# Minibinder swaps against Oenococcus oeni methylated-DNA--[protein]-cysteine S-methyltransferase

Target sequence: MKVNYRQQINYSSINFLDWKFSFFSSDKGLIFTTFQDDPIADFSKWSGISKLVNRENPKISSAFLDYFSGRSSSPKISIDWNFWQFSNFQILILKKLLEIDKPVSYSEFARRIGNQKAVRAVATAVGKNPFEVVVPCHRIITKSGKIGKYRDGSNIKAALLQLEKQL

Starting minibinder: MLSDEQIARLHRKFRRAMEAYIRKYGEKAFKRLVKRVLRKYGNEKEAAEILKNSNDKNFEKIMRKSRLYQLVSIIMNAIEKELKKQ

This is the structural model for those sequences.
């Protein structure tokens, strides 16, 4: 994915249950999240960037902890929409995902974005979400109600959905 | 739903973090940390239950049947943040 890199990139990590959760930001907002054990390698795979600073942003950390503890229904974190060179279709998908507050099927989501005939293309674009948790791709499930795939593993998606059921 | 293996891993990670914290700051400091964290994220009964049962094999059963596994995760985050300070 192409990037508009101009500034220092900070990252830090917290725990969600027994998983490491890492988030990366520019001075303009959140740019990437990952549950991978090696978050730098994963970010480099997406961005080609490996020069990073391990530096906590307490406001971002607190927002994720509020969500992971069940105190909020979603983390309220500003996204740097200009870091990645998203296509118009990718931007539409990600912004429509931000509107999802309850689980919906892939076909229902495709219908909401006006692209019902290309459900597989929609599902692929949903899977290319660099903002896991904040942009709630985990809320898109199969028609039968099964969890489906998730970028960093379906067990994490299941845990996020279970957390949200208890709210 | 967390598997038995995930709950066991979470419990082991929590015990290691707790032991490291107590070694550096003492048991009274650990109790204060748990109570402080749970004033924000939980309640006094949950804090007491964690402090009482954290080394007990029955704690894994308790964590599975309640939200304590979420609170244990939050406490571990606070422990790790404190251990990074000088």
């Amino acid at each position: 994915m192409k990037v508009n890199y101009r500034q220092q990139i900070n990252y830090s990590s917290i725990n969600f249950l027994d998983w490491k959760f890492s988030f990366f930001s520019s001075d303009k907002g959140l740019i990437f999240t990952t549950f991978q054990d090696d978050p730098i390698a994963d970010f480099s795979k997406w961005s080609g960037i490996s020069k990073l600073v391990n530096r906590e942003n307490p406001k971002i950390s607190s927002a994720f902890l509020d969500y992971f503890s069940g105190r909020s229904s979603s983390p309220k974190i500003s996204i740097d929409w200009n870091f990645w060179q998203f296509s118009n279709f990718q931007i539409l998908i990600l912004k429509k995902l931000l509107e999802i507050d309850k689980p919906v099927s892939y076909s229902e989501f495709a219908r909401r974005i006006g692209n019902q005939k290309a459900v597989r293309a929609v599902a692929t674009a949903v899977g290319k979400n660099p903002f896991e948790v904040v942009v709630p791709c985990h809320r898109i499930i199969t028609k039968s109600g099964k969890i489906g795939k998730y970028r960093d593993g379906s067990n994490i998606k299941a845990a996020l959905l279970q957390l949200e059921k208890q709210l | 739903m967390l598997s038995d293996e995930q709950i066991a891993r979470l419990h082991r990670k929590f015990r290691r973090a707790m032991e490291a914290y107590i070694r550096k700051y003492g048991e009274k400091a650990f109790k204060r940390l748990v109570k402080r964290v749970l004033r924000k994220y939980g309640n006094e009964k949950e804090a007491a239950e964690i402090l009482k049962n954290s080394n007990d094999k029955n704690f894994e059963k308790i964590m599975r049947k309640s939200r304590l596994y979420q609170l244990v995760s939050i406490i571990m985050n606070a422990i790790e943040k404190e251990l990074k300070k000088q």

The structures and binding outcomes here are all computed predictions, with no laboratory measurement behind them.

## I74A

Engineered into the starting design, our first reference, I74A is predicted to loosen binding. The binder's Ile74, in helix 5, rests against target Phe68 and Ser69, whereas alanine only grazes Ser69. Elsewhere, binder Tyr41 gains contact with target Asp66, and binder Lys13 loses its hydrogen bond to the backbone of target Asp18. A methyl group is probably too small to cover this patch, and Ile74 stays.

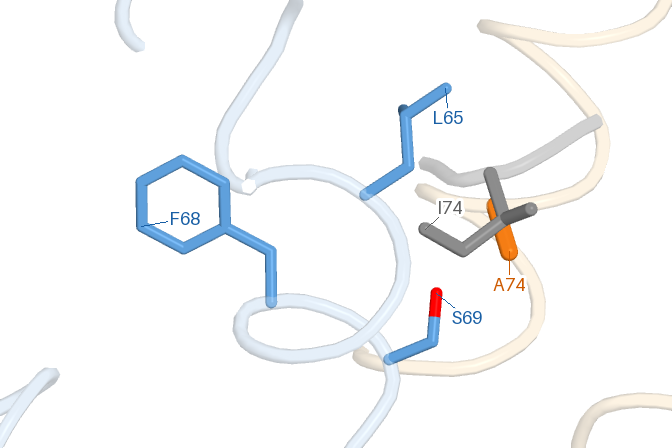
I74A beside target Leu65, Phe68 and Ser69, with the old side chain gray, the new one orange and target residues blue. Throughout, dashed lines are the polar contacts of just the one model drawn; only those that persist from model to model count as bonds in the text.

## L2V

The L2V candidate outperforms the reference in predicted binding. Leu2, in the binder's N-terminal loop, lies against target Leu17; the shorter valine only brushes target Leu17 and Gln162. Meanwhile, binder Gln6 settles against target Asp18 and hydrogen-bonds to it, so the benefit may come from an adjustment of nearby helix 1. L2V is carried forward.

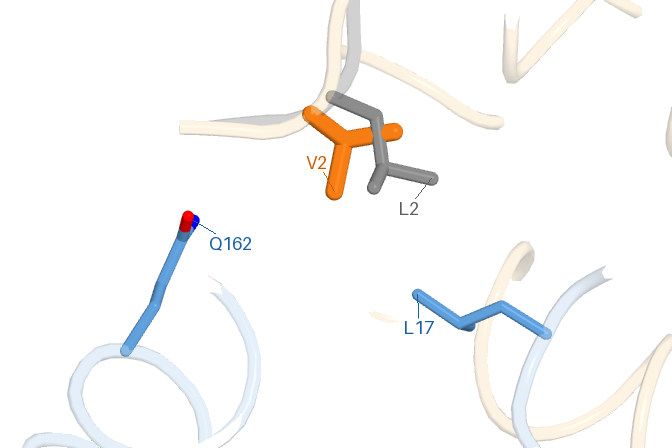
L2V with target Leu17 and Gln162.

## K40L

K40L is expected to make the binder less potent than the reference at binding the target. Binder Lys40, in helix 2, hydrogen-bonds to target Arg71 through its own backbone, and leucine keeps that bond. The swap removes a charge, but the contacts are unchanged and do not explain the decline. Lys40 stays.

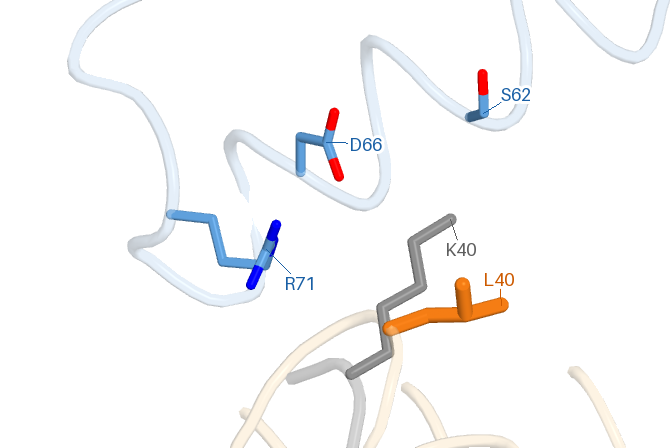
K40L with target Ser62, Asp66 and Arg71.

## Q70Y

With Q70Y in the binder, the target is predicted to find it a tighter partner. Gln70, in binder helix 5, hydrogen-bonds to target Gln166. Tyrosine gives that up to nestle against target Phe16, Leu17 and Leu163 and bond to the target backbone at Ala159 and Leu163. Binder Ile74 also reaches target Leu65. An aromatic ring plausibly suits this hydrophobic patch better than an amide does. Q70Y joins the reference.

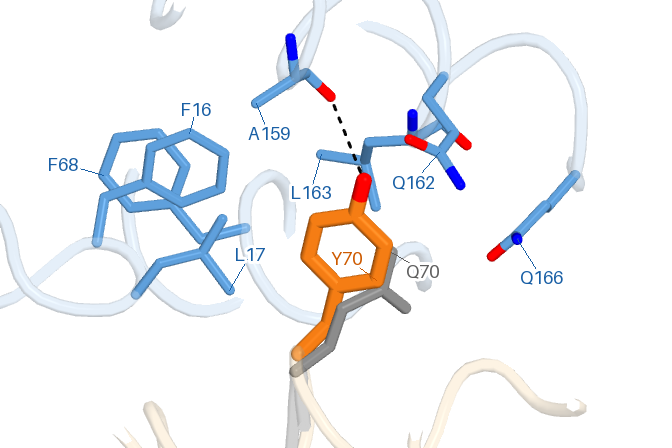
Q70Y among target Phe16, Leu17, Ala159, Leu163 and Gln166.

## Y41N

Y41N renders the binder far less potent in modelled binding. The ring of Tyr41, in binder helix 2, spreads across target Leu65, Asp66, Ser69 and Arg71. Asparagine retains only Arg71, to which it hydrogen-bonds, and binder Arg67 loses its bond to the backbone of target Ser69. A small polar group apparently cannot replace the ring's broad coverage. The swap is dropped.

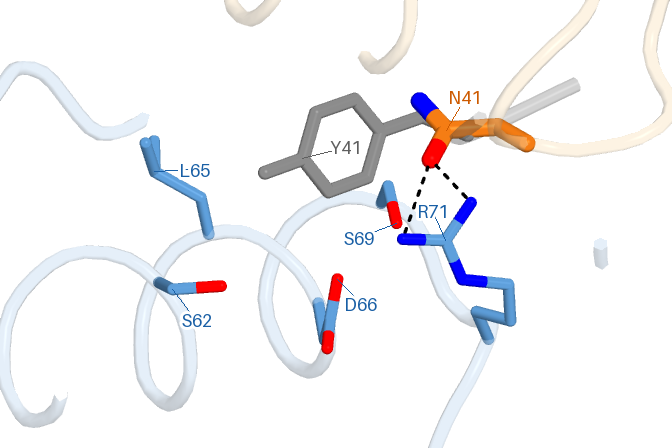
Y41N with target Leu65, Asp66, Ser69 and Arg71.

## R9M

Introduced into the reference, R9M loosens predicted binding. Arg9, in binder helix 1, forms a salt bridge with target Asp18. Methionine still touches the aspartate but offers no positive charge to pair with its carboxylate, which likely accounts for the loss. Arg9 is retained.

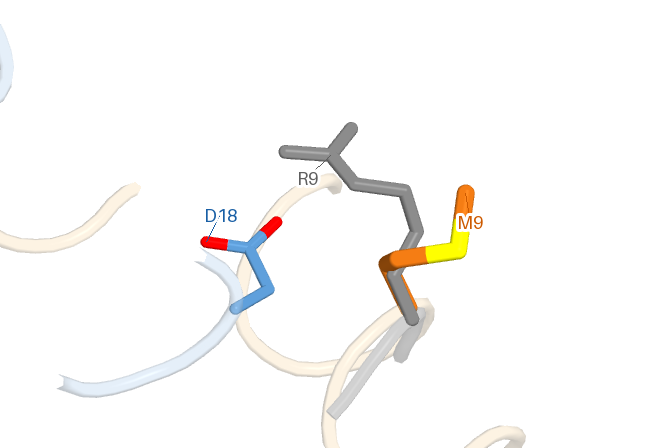
R9M beside target Asp18.

## G42E

Set against the reference, G42E falls far short in computed binding. Gly42, in a binder loop, has no lasting contact with the target. Glutamate adds a salt bridge to target Arg71, and binder Arg67 now touches target Gln166. However, the hydrogen bonds from binder Lys40 to target Arg71 and from binder Arg67 to target Ser69 disappear. Glycine may permit a loop shape that supports those bonds, and it stays.

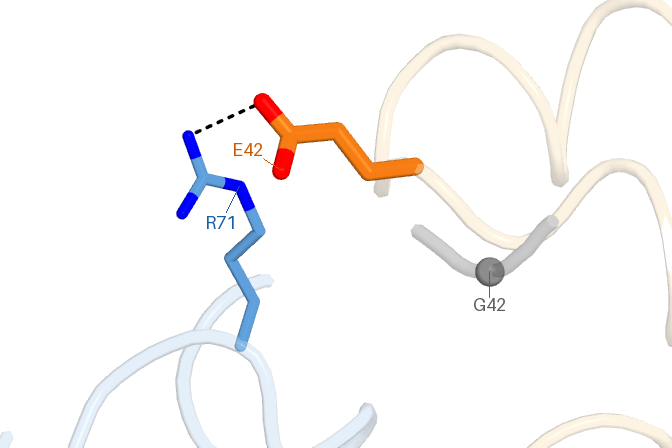
G42E beside target Arg71.

## N77L

N77L is predicted to leave the binder much less potent than the reference. Asn77, in binder helix 5, touches target Ile14, Asn15 and Leu65 and hydrogen-bonds to both the backbone and side chain of Asn15. Leucine keeps only the contacts with Ile14 and Leu65, while binder Lys13, Tyr70 and Ile74 also lose interactions. Leaving the polar groups of target Asn15 without this partner is a likely cost. The swap is discarded.

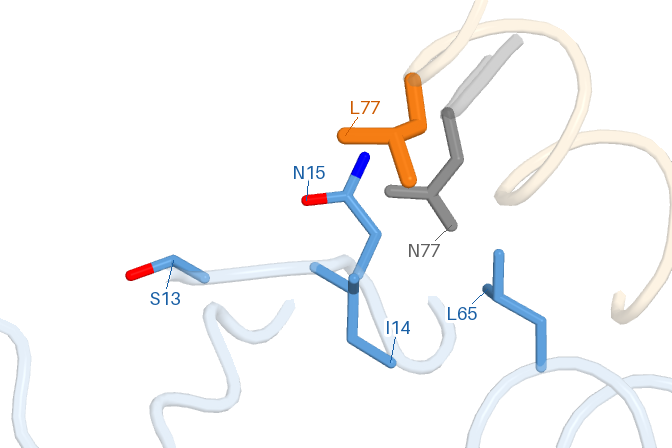
N77L with target Ile14, Asn15 and Leu65.

## Y69P

If Y69P is built in, the target is expected to gain a tighter partner. Tyr69, in binder helix 5, leans on target Leu17 and hydrogen-bonds to target Gln162. Proline just skims Leu17, and binder Tyr70 loses its bond to the backbone of target Leu163. These losses do not explain the gain, though proline's rigidity might help shape the early part of the helix. Y69P is carried forward.

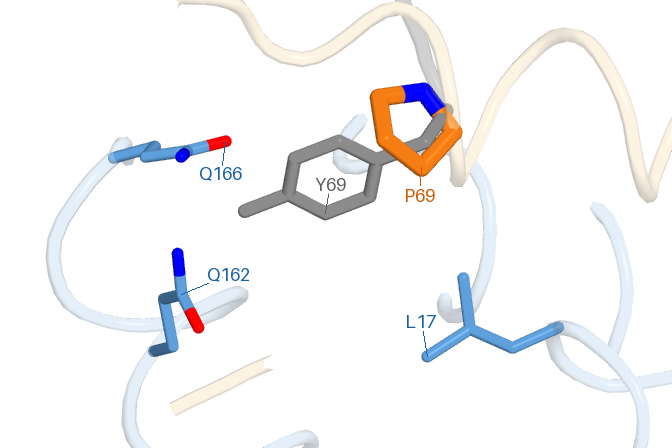
Y69P with target Leu17, Gln162 and Gln166.

## L71P

L71P makes predicted binding much weaker. Binder Leu71 has only a glancing contact with target Ser69, and proline has no steady one. The losses spread to binder Arg67, Tyr70 and Ile74, which give up interactions with target Ser69, Ala159 and Leu65, respectively. Proline lacks a backbone amide hydrogen and, this much further into helix 5, may distort it. Leu71 stays.

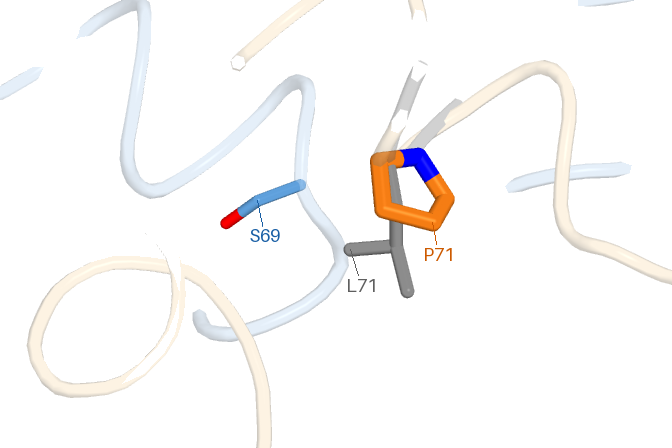
L71P beside target Ser69.

## I74Y

Placed in the reference, I74Y greatly loosens modelled binding. Binder Ile74 fits against target Leu65, Phe68 and Ser69. Tyrosine leaves Leu65 but stays against the other two and hydrogen-bonds to their backbones. Binder Leu10 and Met76 gain contacts, while binder Arg67 loses its bond to target Ser69. The ring is probably too bulky, shifting the interface at a cost the new bonds cannot repay. Ile74 is kept.

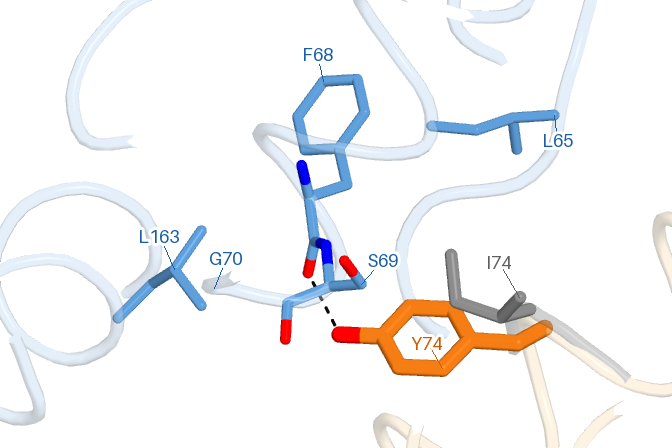
I74Y with target Leu65, Phe68 and Ser69.

## N77M

The N77M candidate underperforms the reference in predicted binding. Methionine touches target Ile14, Asn15 and Leu65, just as binder Asn77 does, but makes none of the hydrogen bonds to Asn15. Binder Lys13 also lets go of target Asp18, and binder Ile74 of target Phe68. As with leucine, filling the space seems insufficient without a polar group. The reference is unchanged.

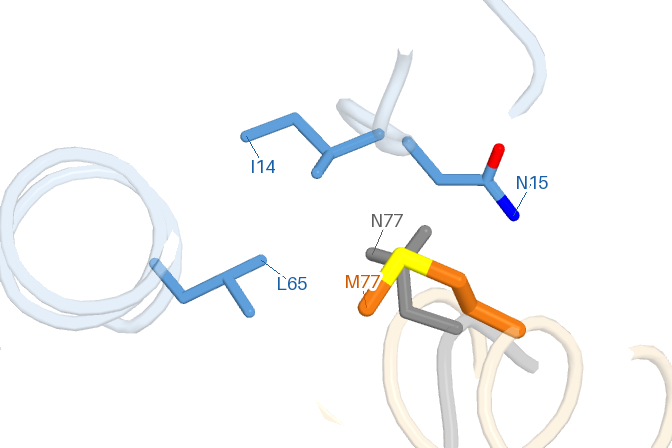
N77M with target Ile14, Asn15 and Leu65.

## E80D

E80D is expected to leave the binder about as potent as the reference. Glu80, in binder helix 5, hydrogen-bonds to target Asn15, and aspartate does the same despite being a methylene shorter. Either length appears to bring the carboxylate within reach. The reference keeps Glu80.

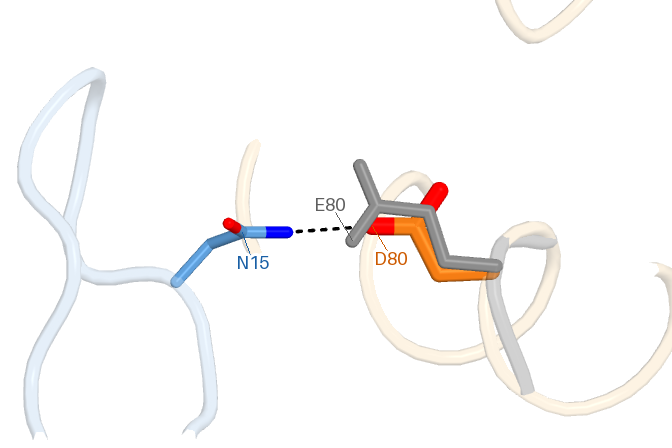
E80D beside target Asn15.

## Y41D

With Y41D, the target is predicted to find the binder a looser partner. Aspartate forms a salt bridge with target Arg71 but abandons the contacts of binder Tyr41 with target Leu65, Asp66 and Ser69. Binder Lys40 and Arg67 also lose their hydrogen bonds to the target. As with asparagine, a short side chain seems to cover too little surface, even with a complementary charge. Tyr41 stays.

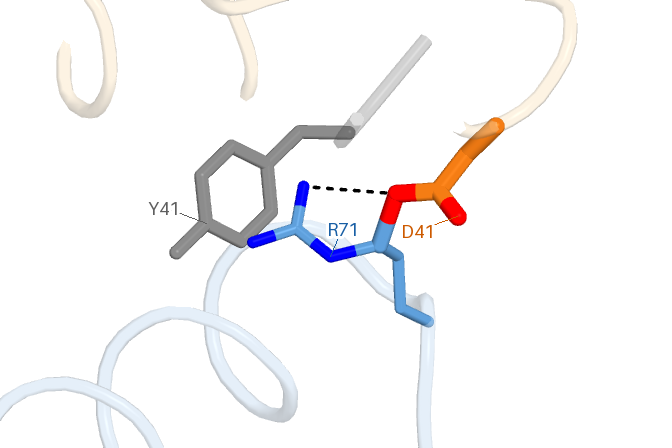
Y41D beside target Arg71, with the old binder laid onto the new pose.

## S73F

S73F renders the binder less potent in computed binding. Ser73, in binder helix 5, touches target Leu17 and hydrogen-bonds to its backbone. Phenylalanine trades that bond for wider contact across target Asn15, Phe16, Leu17 and Phe68. Other contacts reshuffle, with gains for binder Gln6, Arg9 and Met76 and losses for binder Lys13, Tyr41 and Arg67. A small hydroxyl probably fits better this close to the target backbone, and Ser73 is retained.

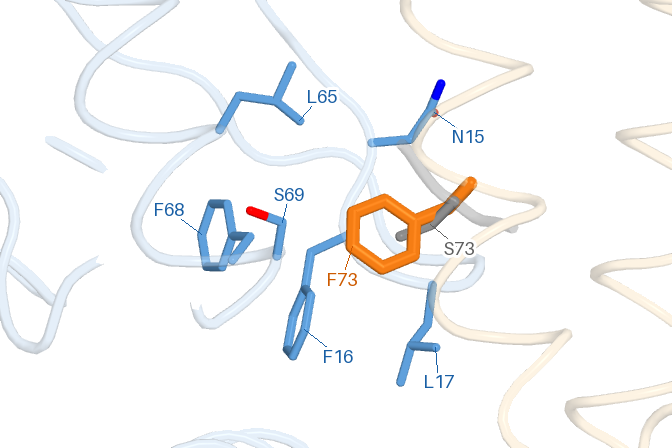
S73F among target Asn15, Phe16, Leu17 and Phe68.

## I74W

Engineered into the reference, I74W is predicted to loosen binding sharply. Tryptophan keeps the contacts of binder Ile74 with target Phe68 and Ser69 and adds a hydrogen bond to the Phe68 backbone. However, both this position and binder Tyr41 lose target Leu65, and binder Arg67 loses target Ser69. Together with alanine and tyrosine, this suggests a space sized for a medium aliphatic side chain. Ile74 stays.

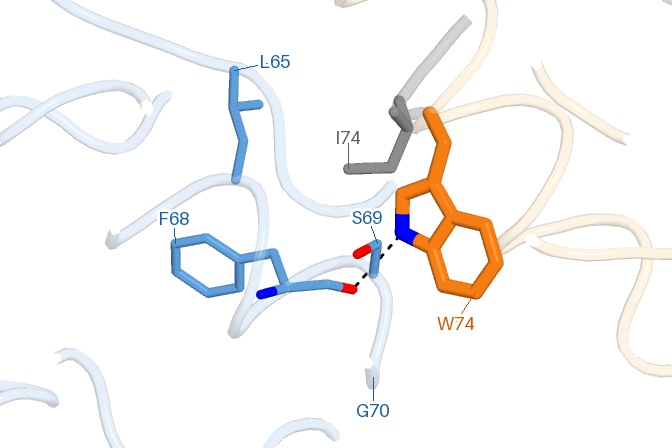
I74W with target Leu65, Phe68, Ser69 and Gly70.

## N77T

Compared with the reference, N77T comes out ahead in modelled binding. Threonine no longer reaches target Leu65, but it stays against target Ile14 and keeps the hydrogen bonds to target Asn15 that leucine and methionine lose. Binder Gln6, Leu10 and Lys40 gain interactions with target Leu17, Asp18 and Ser62, respectively, while binder Tyr70 loses target Ala159 and binder Ile74 loses target Phe68. A more compact polar residue may let the binder seat better. N77T is carried forward.

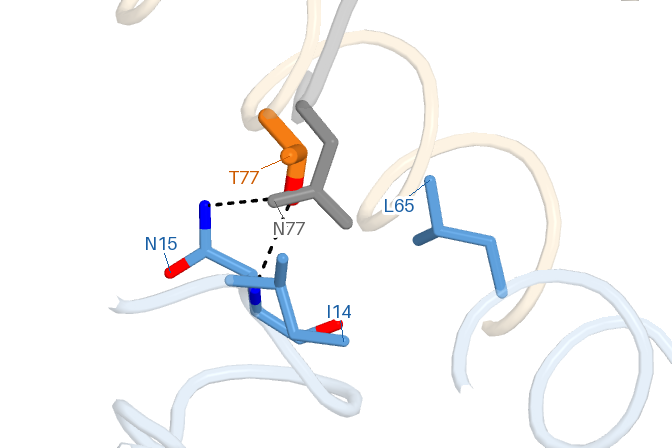
N77T with target Ile14, Asn15 and Leu65.

## K40T

K40T is predicted to make the binder neither more nor less potent than the reference. Threonine loses the hydrogen bond from binder Lys40 to target Ser62 but preserves the one from its own backbone to target Arg71. The Ser62 bond therefore looks dispensable, and the contrast with leucine hints that polarity matters more than charge here. Lys40 is kept.

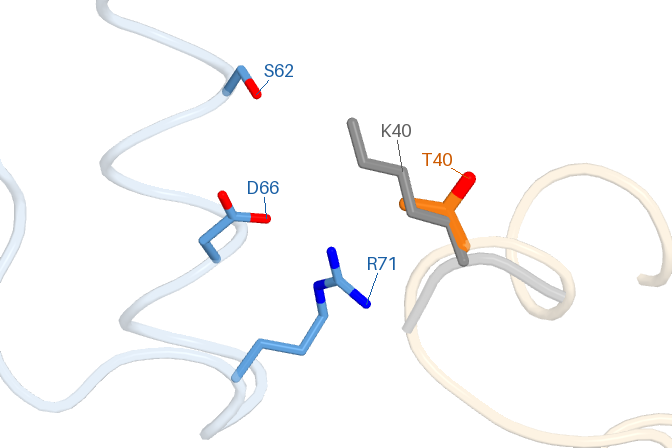
K40T with target Ser62, Asp66 and Arg71.

## L2V/Y69P/Q70Y/N77T

The best design overall carries L2V/Y69P/Q70Y/N77T. It is predicted to bind far better than the starting design, and its interface is modelled with confidence.

Final minibinder: MVSDEQIARLHRKFRRAMEAYIRKYGEKAFKRLVKRVLRKYGNEKEAAEILKNSNDKNFEKIMRKSRLPYLVSIIMTAIEKELKKQ

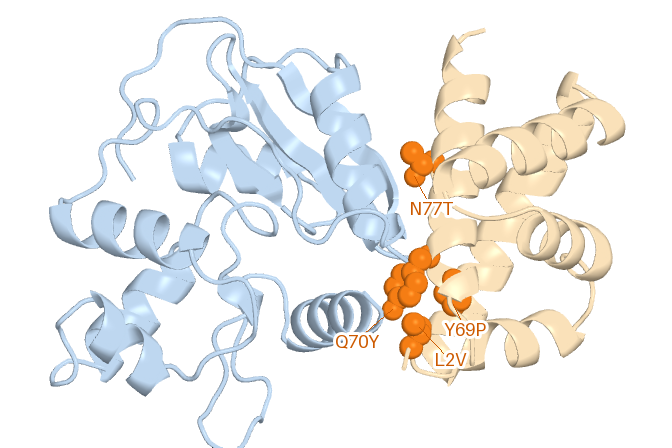
The final complex, with the target pale blue, the binder pale orange and the L2V/Y69P/Q70Y/N77T side chains as orange spheres.

## What this target wants from a binder

The predictions favor an interface carried largely by binder helix 5. There, Tyr70 supplies an aromatic ring for target Phe16, Leu17 and Leu163, and Ile74 a medium aliphatic group for target Leu65 and Ser69. Binder positions 73 and 77 do best with small polar side chains, serine and threonine, which hydrogen-bond to target Leu17 and Asn15, respectively. Either acidic residue serves at binder position 80.

Elsewhere on the binder, the predictions favor the broad ring of Tyr41, a positive charge at position 9 opposite target Asp18, glycine at 42 and a polar residue at 40. Binder Val2 and Pro69 help despite making less contact when introduced, probably indirectly.

The binder changes to avoid, by these predictions, are hydrophobic replacements at 9, 40 and 77, aromatic bulk at 73 or 74, shrinking 41 or 74, and proline at 71. A new hydrogen bond or salt bridge is not expected to pay off when it disturbs the fit around it.